# Mutating a nanobody against Listeria thioredoxin

The nanobody covers a surface of Listeria thioredoxin made of β-strands, neighbouring loops and a short helical stretch. This surface mixes hydrophobic side chains with charged ones and exposes backbone groups that can accept or donate hydrogen bonds.

Target sequence: MSQYILTLFSKGGCRPCIATQMALQQVTLPPRMALEKRKLELDGEELFRSSGVTSVPVLVLYRQNDEGQVVEQRRLAGAQSVEAIEAFVNV

Starting nanobody: EVQLLESGGGEVQPGGSLRLSCAASGFTVSREWMSWYRQAPGKQREWVSIILGNDNTNYAESVKGRFTISRDNAKNTLYLQMSSLRAEDTAVYYCARAKILSALTSESSYFYWGQGTLVTVKP

In silico complex, binder last:
């Protein structure tokens, strides 16, 4: 199983979110990276606030360490191209 | 308000199996990042497994292939299916929300666990 988690934060009715999701579908993720999608309408405002997400879309890269902690490495806000996502996930 | 109640521990022979349960109250486990930890006598607590909001899972190398984490959202319950048990698996097992560290959030208040459930693998 992967040691990295790539989380896309999005919401309904968000064309930049759709653009980023479409670009993300064209990216081959590293084999140790799991993709997770968080949607405001499903996961709730408290999860977004506690994740430091005040606008969408946002990509957040987390790494799970050997102590079981999930540690944020970096994030990328706004609509993203395939090339930007490829650079972002290059670990 | 938040409670996690582990159960299902007991004594088992090497090679045996057990299923641990973790009943949650005060919050909903669906789509949460949930983990199992264990602590052997005289040792530090160590991470065992995690399940992410989309049900992707990960395991400590020492249990990979032998343990399976899962949840039943209708019962608000997390499970750890353990098989091919070994003496080194003897420990008190705890469930918890995964500990998340971020520079943008200063709150670690979501990390809870209960009293645990003892698993003993006899020689």
């Amino acid at each position: 199983m992967s040691q990295y988690i790539l989380t896309l934060f999005s919401k309904g009715g968000c064309r930049p979110c759709i653009a980023t999701q479409m670009a993300l579908q064209q990216v081959t993720l590293p084999p140790r990276m799991a993709l997770e999608k968080r949607k405001l309408e499903l996961d709730g405002e408290e999860l977004f606030r506690s994740s430091g997400v005040t606008s969408v879309p946002v990509l957040v890269l987390y790494r799970q360490n050997d102590e079981g902690q999930v540690v944020e490495q970096r994030r990328l806000a706004g609509a993203q191209s395939v090339e930007a996502i490829e650079a972002f996930v290059n670990v | 308000e938040v409670q996690l109640l582990e159960s299902g521990g007991g004594e088992v022979q090497p090679g045996g199996s057990l299923r641990l349960s973790c009943a949650a109250s005060g919050f909903t486990v669906s789509r949460e990042w949930m983990s199992w930890y264990r602590q052997a006598p005289g040792k530090q607590r160590e991470w065992v497994s995690i399940i992410l909001g989309n049900d992707n899972t990960n395991y400590a190398e020492s249990v990979k292939g032998r343990f399976t984490i899962s949840r039943d959202n209708a019962k608000n319950t997390l499970y750890l299916q353990m098989s091919s048990l070994r003496a080194e698996d003897t420990a008190v097992y705890y469930c918890a929300r995964a500990k998340i560290l971020s520079a943008l959030t200063s709150e670690s208040s979501y990390f809870y666990w209960g009293q645990g459930t003892l698993v003993t693998v006899k020689p």

All structures and binding effects are model predictions, and experiments might show otherwise. Numbering is sequential along each chain, without an antibody scheme. Residues belong to the nanobody unless marked as the target's, and the parent is the best design so far.

## p.Ile100Phe/p.Ser102Val/p.Ser108Asp

These mutations lie in CDR3, the third binding loop. Ile100 grazes target Tyr62 and Val70, Ser102 hydrogen-bonds to target Glu72, and Ser108 has no stable contact. The prediction for this variant is that binding is down.

Val102 rests against target Ser51, the pose shifts, and Lys99 loses its backbone pairing with target Val70. Removing the Ser102 hydroxyl may contribute, although its effect is not isolated.

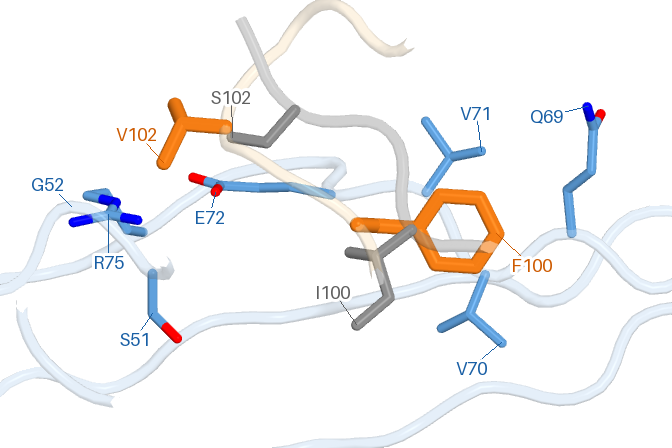
Mutations p.Ser102Val/p.Ile100Phe appear with old side chains in gray, new ones in orange, and target residues including Ser51, Val70 and Glu72 in blue. Each close-up shows one of several predicted models, with close polar atoms joined by dashes; some don't hold up in repeat predictions, and the text doesn't count them.

## p.Asn58Gln

In CDR2, Asn58 hydrogen-bonds to target Gln64 and the backbone of target Ser2. Applied to this binder, p.Asn58Gln is predicted to be detrimental to binding.

Gln58 bonds to target Gln3 instead. Its extra methylene probably carries the amide past the original partners.

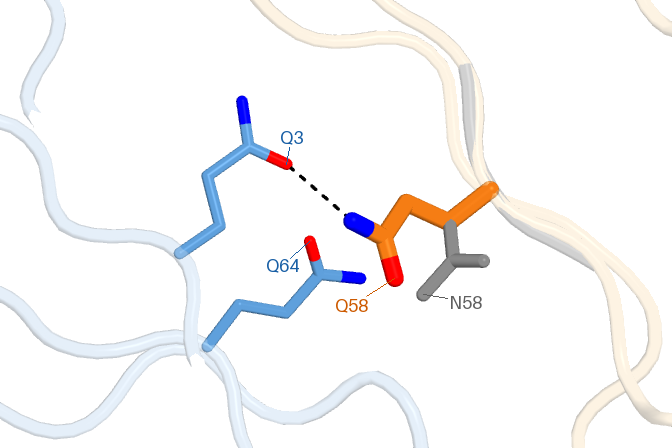
Mutation p.Asn58Gln is shown near target Gln3 and Gln64, with the parent laid onto the new pose.

## p.Arg31Asn/p.Asn56Met/p.Tyr110Lys

Arg31 in CDR1 forms a salt bridge with target Asp43 and hydrogen bonds with target Lys37 and Arg38. Asn56 in CDR2 touches target Ala34, while Tyr110 in CDR3 skims target Glu46 and Ser50. The computed consequence of replacing them is weakened binding.

Asn31 keeps only its backbone bond to target Arg38, Met56 still meets target Ala34, and Lys110 finds no lasting partner. The missing salt bridge is a plausible contributor.

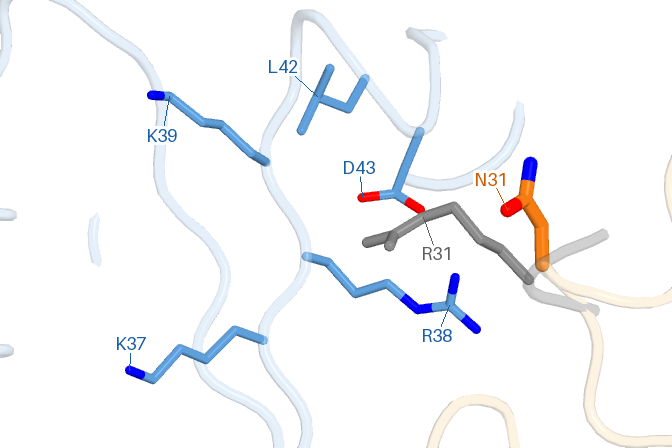
Mutation p.Arg31Asn is shown with target Lys37, Arg38 and Asp43.

## p.Ala103Pro/p.Leu104Phe/p.Thr105Ser

Within CDR3, Ala103 has no stable contact, Leu104 lies against target Arg75, and Thr105 against target Ser50 and Ser51. Together, the mutations give a better predicted binder, which becomes the parent.

Phe104 spans target Glu72 and Arg75, and Ser105 hydrogen-bonds to the backbone of target Ser50. The ring may offer these long side chains a broader surface, while Pro103, without a contact, may stiffen the loop. No single mutation can be credited.

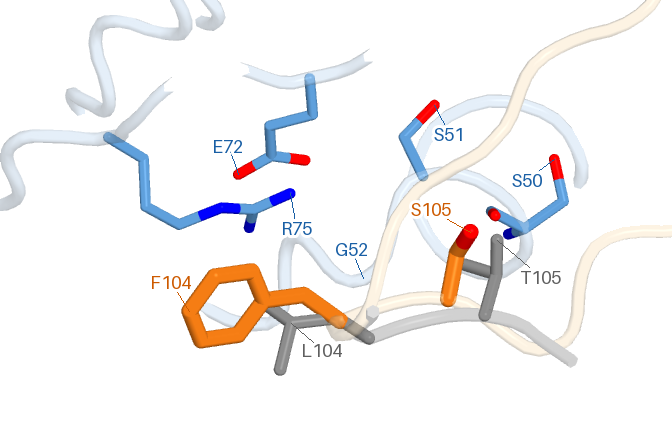
Mutations p.Leu104Phe/p.Thr105Ser are shown with target Ser50, Ser51, Glu72 and Arg75.

## p.Ala98Asn

Ala98, at the base of CDR3, does not steadily touch the target. Per the model, binding after p.Ala98Asn moves downward relative to the parent.

Asn98 gains a hydrogen bond to the backbone of target Gly68, so the contacts do not explain the decline.

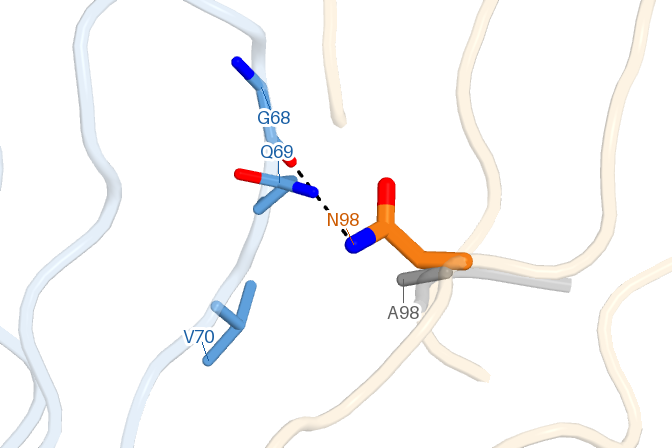
Mutation p.Ala98Asn is shown with target Gly68, Gln69 and Val70.

## p.Ser105Asp

Ser105 hydrogen-bonds to the backbone of target Ser50. For predicted binding, p.Ser105Asp against the parent is a tie, and serine stays.

Asp105 has no lasting contact, suggesting that the serine's bond contributes little.

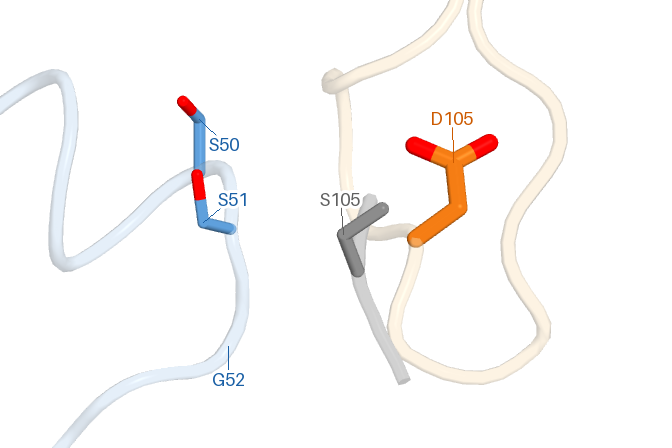
Mutation p.Ser105Asp is shown with target Ser50, Ser51 and Gly52.

## p.Gly53Glu

Gly53 in CDR2 bonds through its backbone to target Glu36. The model's call for p.Gly53Glu is that binding is down.

Glu53 touches target Arg38 but loses the backbone bond and brings its carboxylate near target Glu36. Arg31 also loses its bond to target Lys37. Charge repulsion and added bulk are both plausible causes.

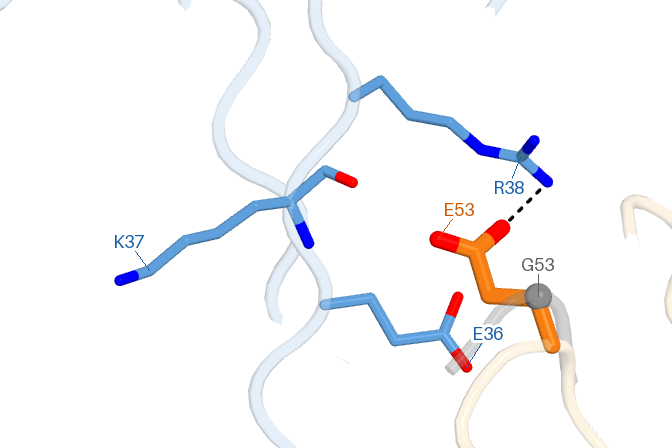
Mutation p.Gly53Glu is shown with target Glu36, Lys37 and Arg38.

## p.Ser105Thr

This mutation restores the starting threonine where Ser105 bonds to the backbone of target Ser50. Applied to the parent, it is predicted to be neutral for binding and is not kept.

Thr105 rests against target Ser51. The earlier CDR3 gain therefore probably comes from Pro103, Phe104 or both.

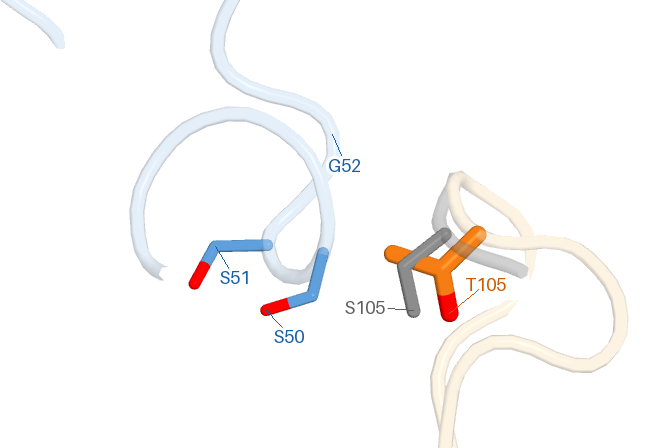
Mutation p.Ser105Thr is shown with target Ser50, Ser51 and Gly52.

## p.Asn54Asp

Asn54 in CDR2 hydrogen-bonds to the backbone of target Leu35 and touches target Glu36. The predicted consequence of p.Asn54Asp is strengthened binding, and this variant becomes the parent.

Asp54 bonds to the backbone of target Lys37, and its own backbone bonds to target Glu36. Asn56 takes over the bond to target Leu35, and Arg31 reaches target Leu42. This rearranged network apparently outweighs the cost of a negative charge near target Glu36.

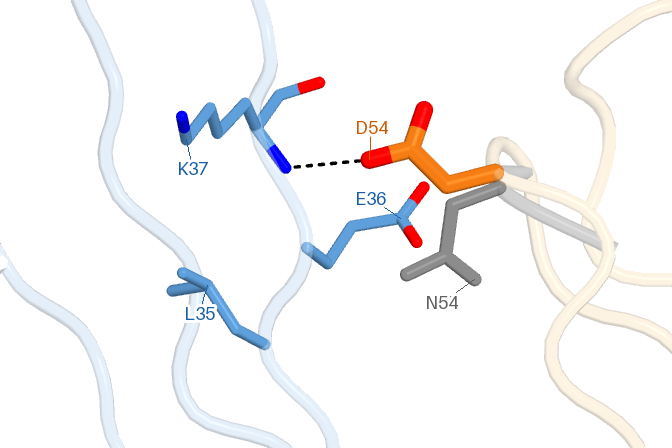
Mutation p.Asn54Asp is shown with target Leu35, Glu36 and Lys37.

## p.Ile50Gln

Ile50 in CDR2 lies against target Gln64. With p.Ile50Gln, the model predicts a worse binder.

Gln50 hydrogen-bonds to target Gln64, but framework Trp47 loses contact with that residue, and Arg31 lets go of target Lys37 and Leu42. The new bond may not repay these losses and the cost of stripping water from an amide.

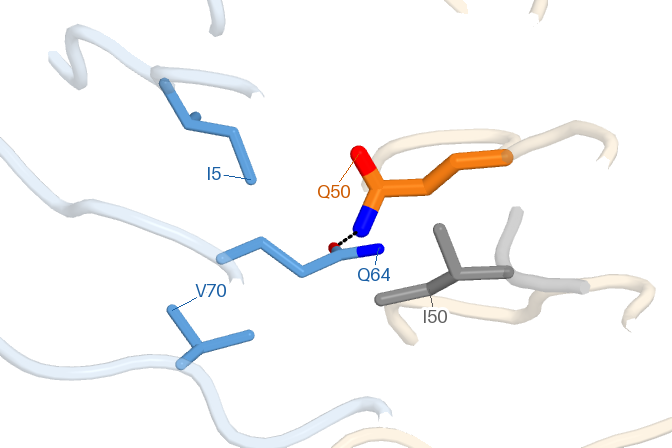
Mutation p.Ile50Gln is shown with target Ile5, Gln64 and Val70.

## p.Ser109Lys

Ser109 in CDR3 has no stable target contact. Per the model, binding after p.Ser109Lys moves upward, making this variant the parent.

Lys109 has no stable contact either. Elsewhere, Leu52 and Asn56 engage target Glu36 and Glu107 settles against target Ser50, while some contacts at the target's N-terminus disappear. The benefit is presumably indirect, perhaps through loop shape or overall charge.

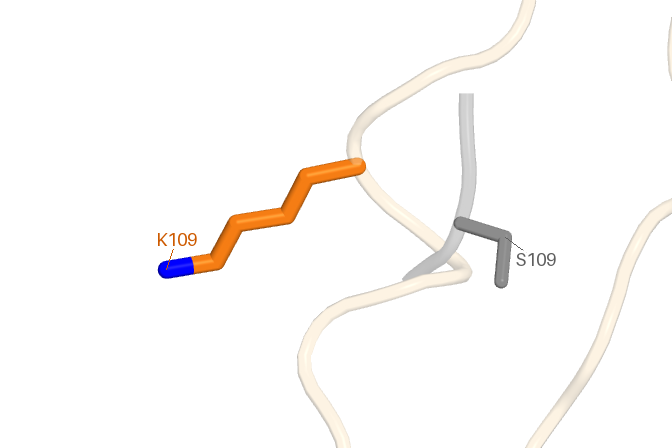
Mutation p.Ser109Lys is shown with the old binder laid onto the new pose and no target residue close enough to draw.

## p.Asn58His/p.Tyr59Phe/p.Phe104Asn

Asn58 now bonds to target Met1 and Gln64 and touches target Gln3. Tyr59 has no lasting contact, and Phe104 covers target Glu72 and Arg75. In predicted binding, this variant against the parent gives a large advantage to the parent.

His58 trades the asparagine's bonds for bonding to target Gln3, and Asp54 loses its backbone bond to target Glu36. Asn104 keeps the ring's neighbours and hydrogen-bonds to target Glu72. A disturbed CDR2, the lost aromatic surface or both could be responsible.

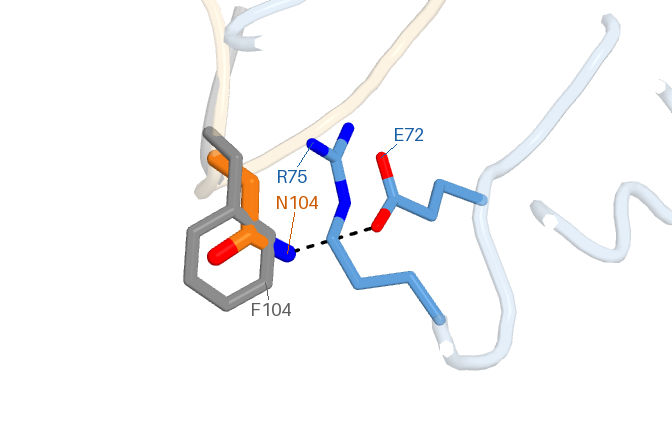
Mutation p.Phe104Asn is shown with target Glu72 and Arg75.

## p.Arg31Lys/p.Ile50Met/p.Asp54Tyr

Arg31 engages target Lys37, Arg38, Leu42 and Asp43. Ile50 now only grazes target Gln64 and Val70, and Asp54 bonds to target Glu36 and Lys37. The prediction for the combined mutations is that binding is down.

Met50 makes closer contact and Tyr54 retains the aspartate's hydrogen bonds, but Asn56 loses its bonds to target Leu35 and Glu36. Lys31 forms no salt bridge, hinting that positive charge alone cannot replace arginine's reach, though the effects are not separated.

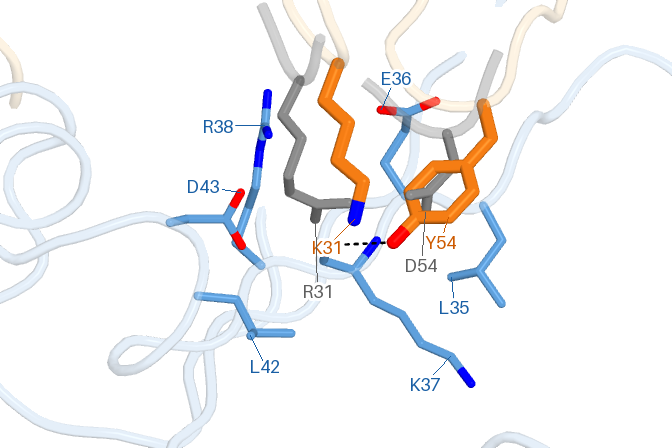
Mutations p.Arg31Lys/p.Asp54Tyr are shown with target Glu36, Lys37, Arg38 and Asp43.

## p.Arg31Asn

Here Arg31, with its salt bridge to target Asp43 and its bond to the backbone of target Lys37, is replaced alone. Applied to this parent, p.Arg31Asn is predicted to be highly detrimental to binding.

Asn31 retains only the backbone bond to target Arg38, and Leu52, Asp54 and Asn56 lose contacts too. Arginine's long chain and guanidinium group appear to anchor CDR1 and help seat CDR2.

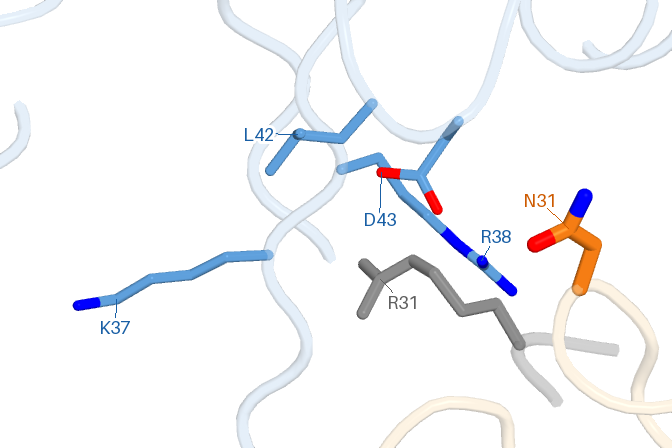
Mutation p.Arg31Asn is shown with target Lys37, Arg38, Leu42 and Asp43.

## p.Ser106Gly

Ser106 in CDR3 pairs backbone to backbone with target Ser50. With p.Ser106Gly, the prediction is a far worse binder.

The pairing disappears, as does the hydrogen bond from Glu107 to target Ser50. Glycine has the same backbone groups, but its flexibility probably lets them slip out of position.

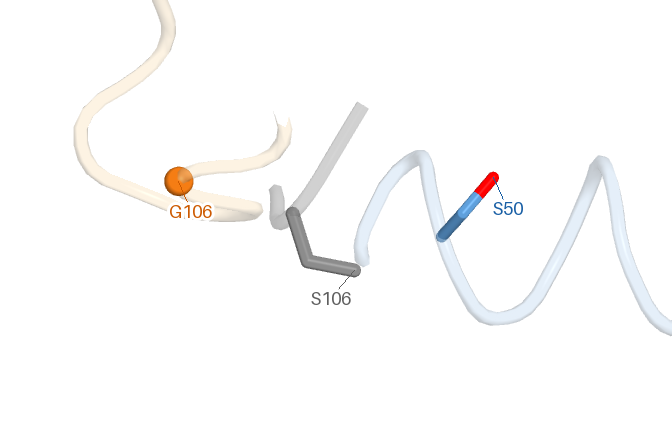
Mutation p.Ser106Gly is shown with target Ser50.

## p.Ser105Asn

In this parent, Ser105 rests against target Ser51. Modelled binding after p.Ser105Asn moves downward.

Asn105 touches target Ser50 instead, Ile100 leaves target Tyr62, and Leu52 and Asn56 disengage from target Glu36. The similarly sized aspartate is tolerated in an earlier parent, so bulk alone is an unlikely explanation, and the changed background may matter.

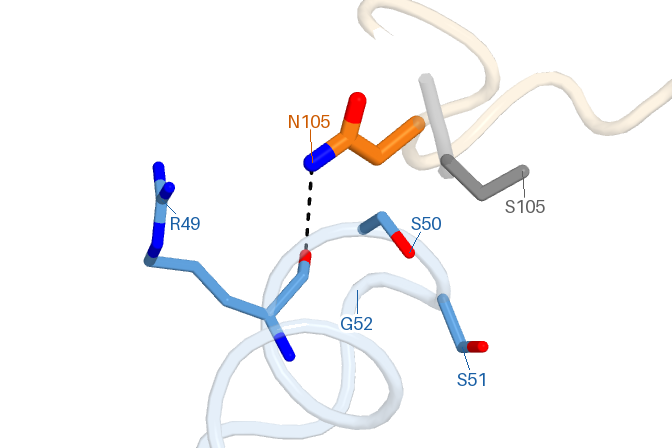
Mutation p.Ser105Asn is shown with target Arg49, Ser50, Ser51 and Gly52.

## p.Ser102Thr

Ser102 touches and hydrogen-bonds to target Glu72. Comparing p.Ser102Thr with the parent, the predicted binding advantage goes to the parent.

Thr102 preserves these interactions, but Ser105 leaves target Ser51, and Leu52 and Asn56 lose target Glu36. The local contacts do not explain the decline, although β-branching may alter the loop's shape.

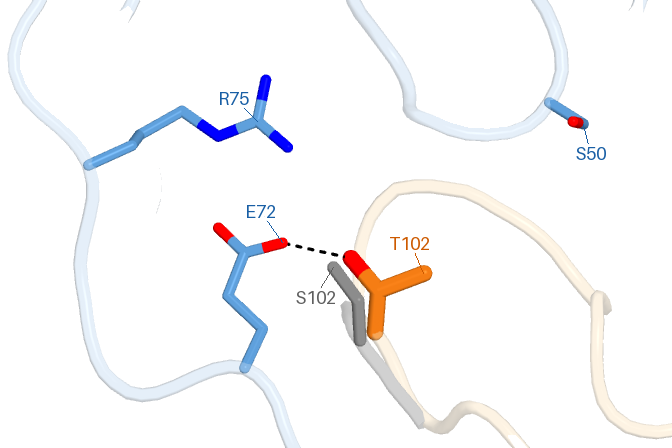
Mutation p.Ser102Thr is shown with target Ser50, Glu72 and Arg75.

## p.Phe104Tyr

Phe104 lies across target Glu72 and Arg75. The model's call for p.Phe104Tyr is that binding is flat, so phenylalanine stays.

Tyr104 makes the same contacts, suggesting that the ring does the work and the hydroxyl adds little.

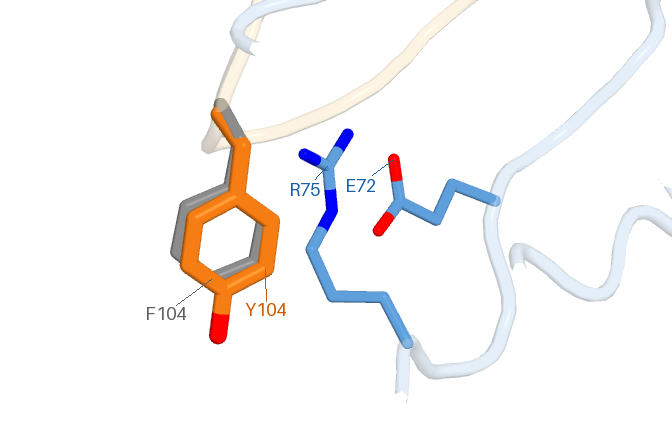
Mutation p.Phe104Tyr is shown with target Glu72 and Arg75.

## p.Arg31Glu/p.Tyr59Phe/p.Ser106Asn

Arg31 forms the salt bridge to target Asp43, Tyr59 has no stable contact, and Ser106 pairs with the backbone of target Ser50. The computed consequence of these mutations is greatly weakened binding.

Glu31 merely brushes target Arg38, Asn106 only skims target Ser50, and Asp54 loses its bonds to target Glu36 and Lys37. An acid is a poor partner for target Asp43, but positions 31 and 106 are each sensitive alone, so either mutation may contribute.

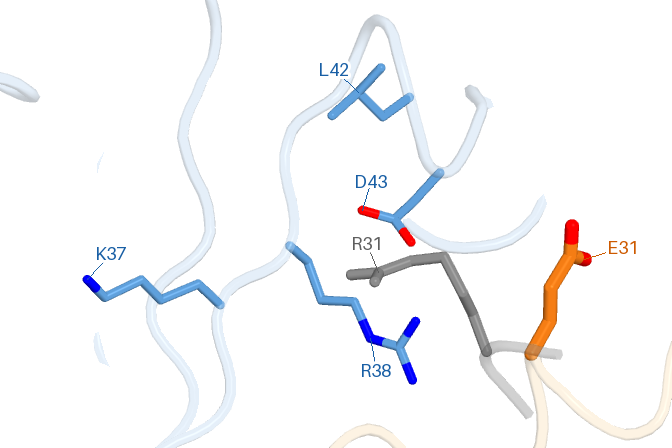
Mutation p.Arg31Glu is shown with target Lys37, Arg38, Leu42 and Asp43.

## The design carrying p.Asn54Asp/p.Ala103Pro/p.Leu104Phe/p.Thr105Ser/p.Ser109Lys

The last parent is the best design overall and is predicted to bind far better than the starting nanobody.

Final sequence: EVQLLESGGGEVQPGGSLRLSCAASGFTVSREWMSWYRQAPGKQREWVSIILGDDNTNYAESVKGRFTISRDNAKNTLYLQMSSLRAEDTAVYYCARAKILSPFSSESKYFYWGQGTLVTVKP

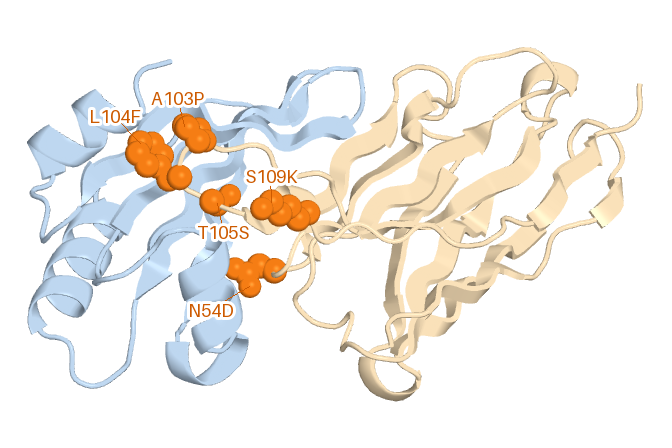
The whole final complex shows the target in pale blue, the nanobody in pale orange, and side chains that differ from the start as orange spheres.

## What this target favors

The predictions favor a binder that engages the target's exposed backbone. Arginine at position 31 does so while also reaching target Asp43. In CDR2, the favored residues are glycine at 53 and aspartate at 54 beside target Glu36, hydrophobic isoleucine at 50, and the short amide of asparagine at 58. Trp33 and Trp47 supply aromatic packing, and Lys99 and Leu101 pair with the target strand carrying Val70 and Glu72, although none of these is tested by mutation.

In CDR3, the predictions favor serine at 102 and 106, proline at 103 together with phenylalanine or tyrosine at 104, and lysine at 109 despite its lack of contact. Position 105 accepts serine, threonine or aspartate in the parent tested, whereas asparagine is disfavored in a later one.

The same predictions argue against replacing Arg31, putting glycine at 106, glutamate at 53 or β-branched residues at 102, and introducing amides at 50 or 98. A new hydrogen bond is not enough to improve predicted binding, so each mutation has to be judged by its effect on the whole interface.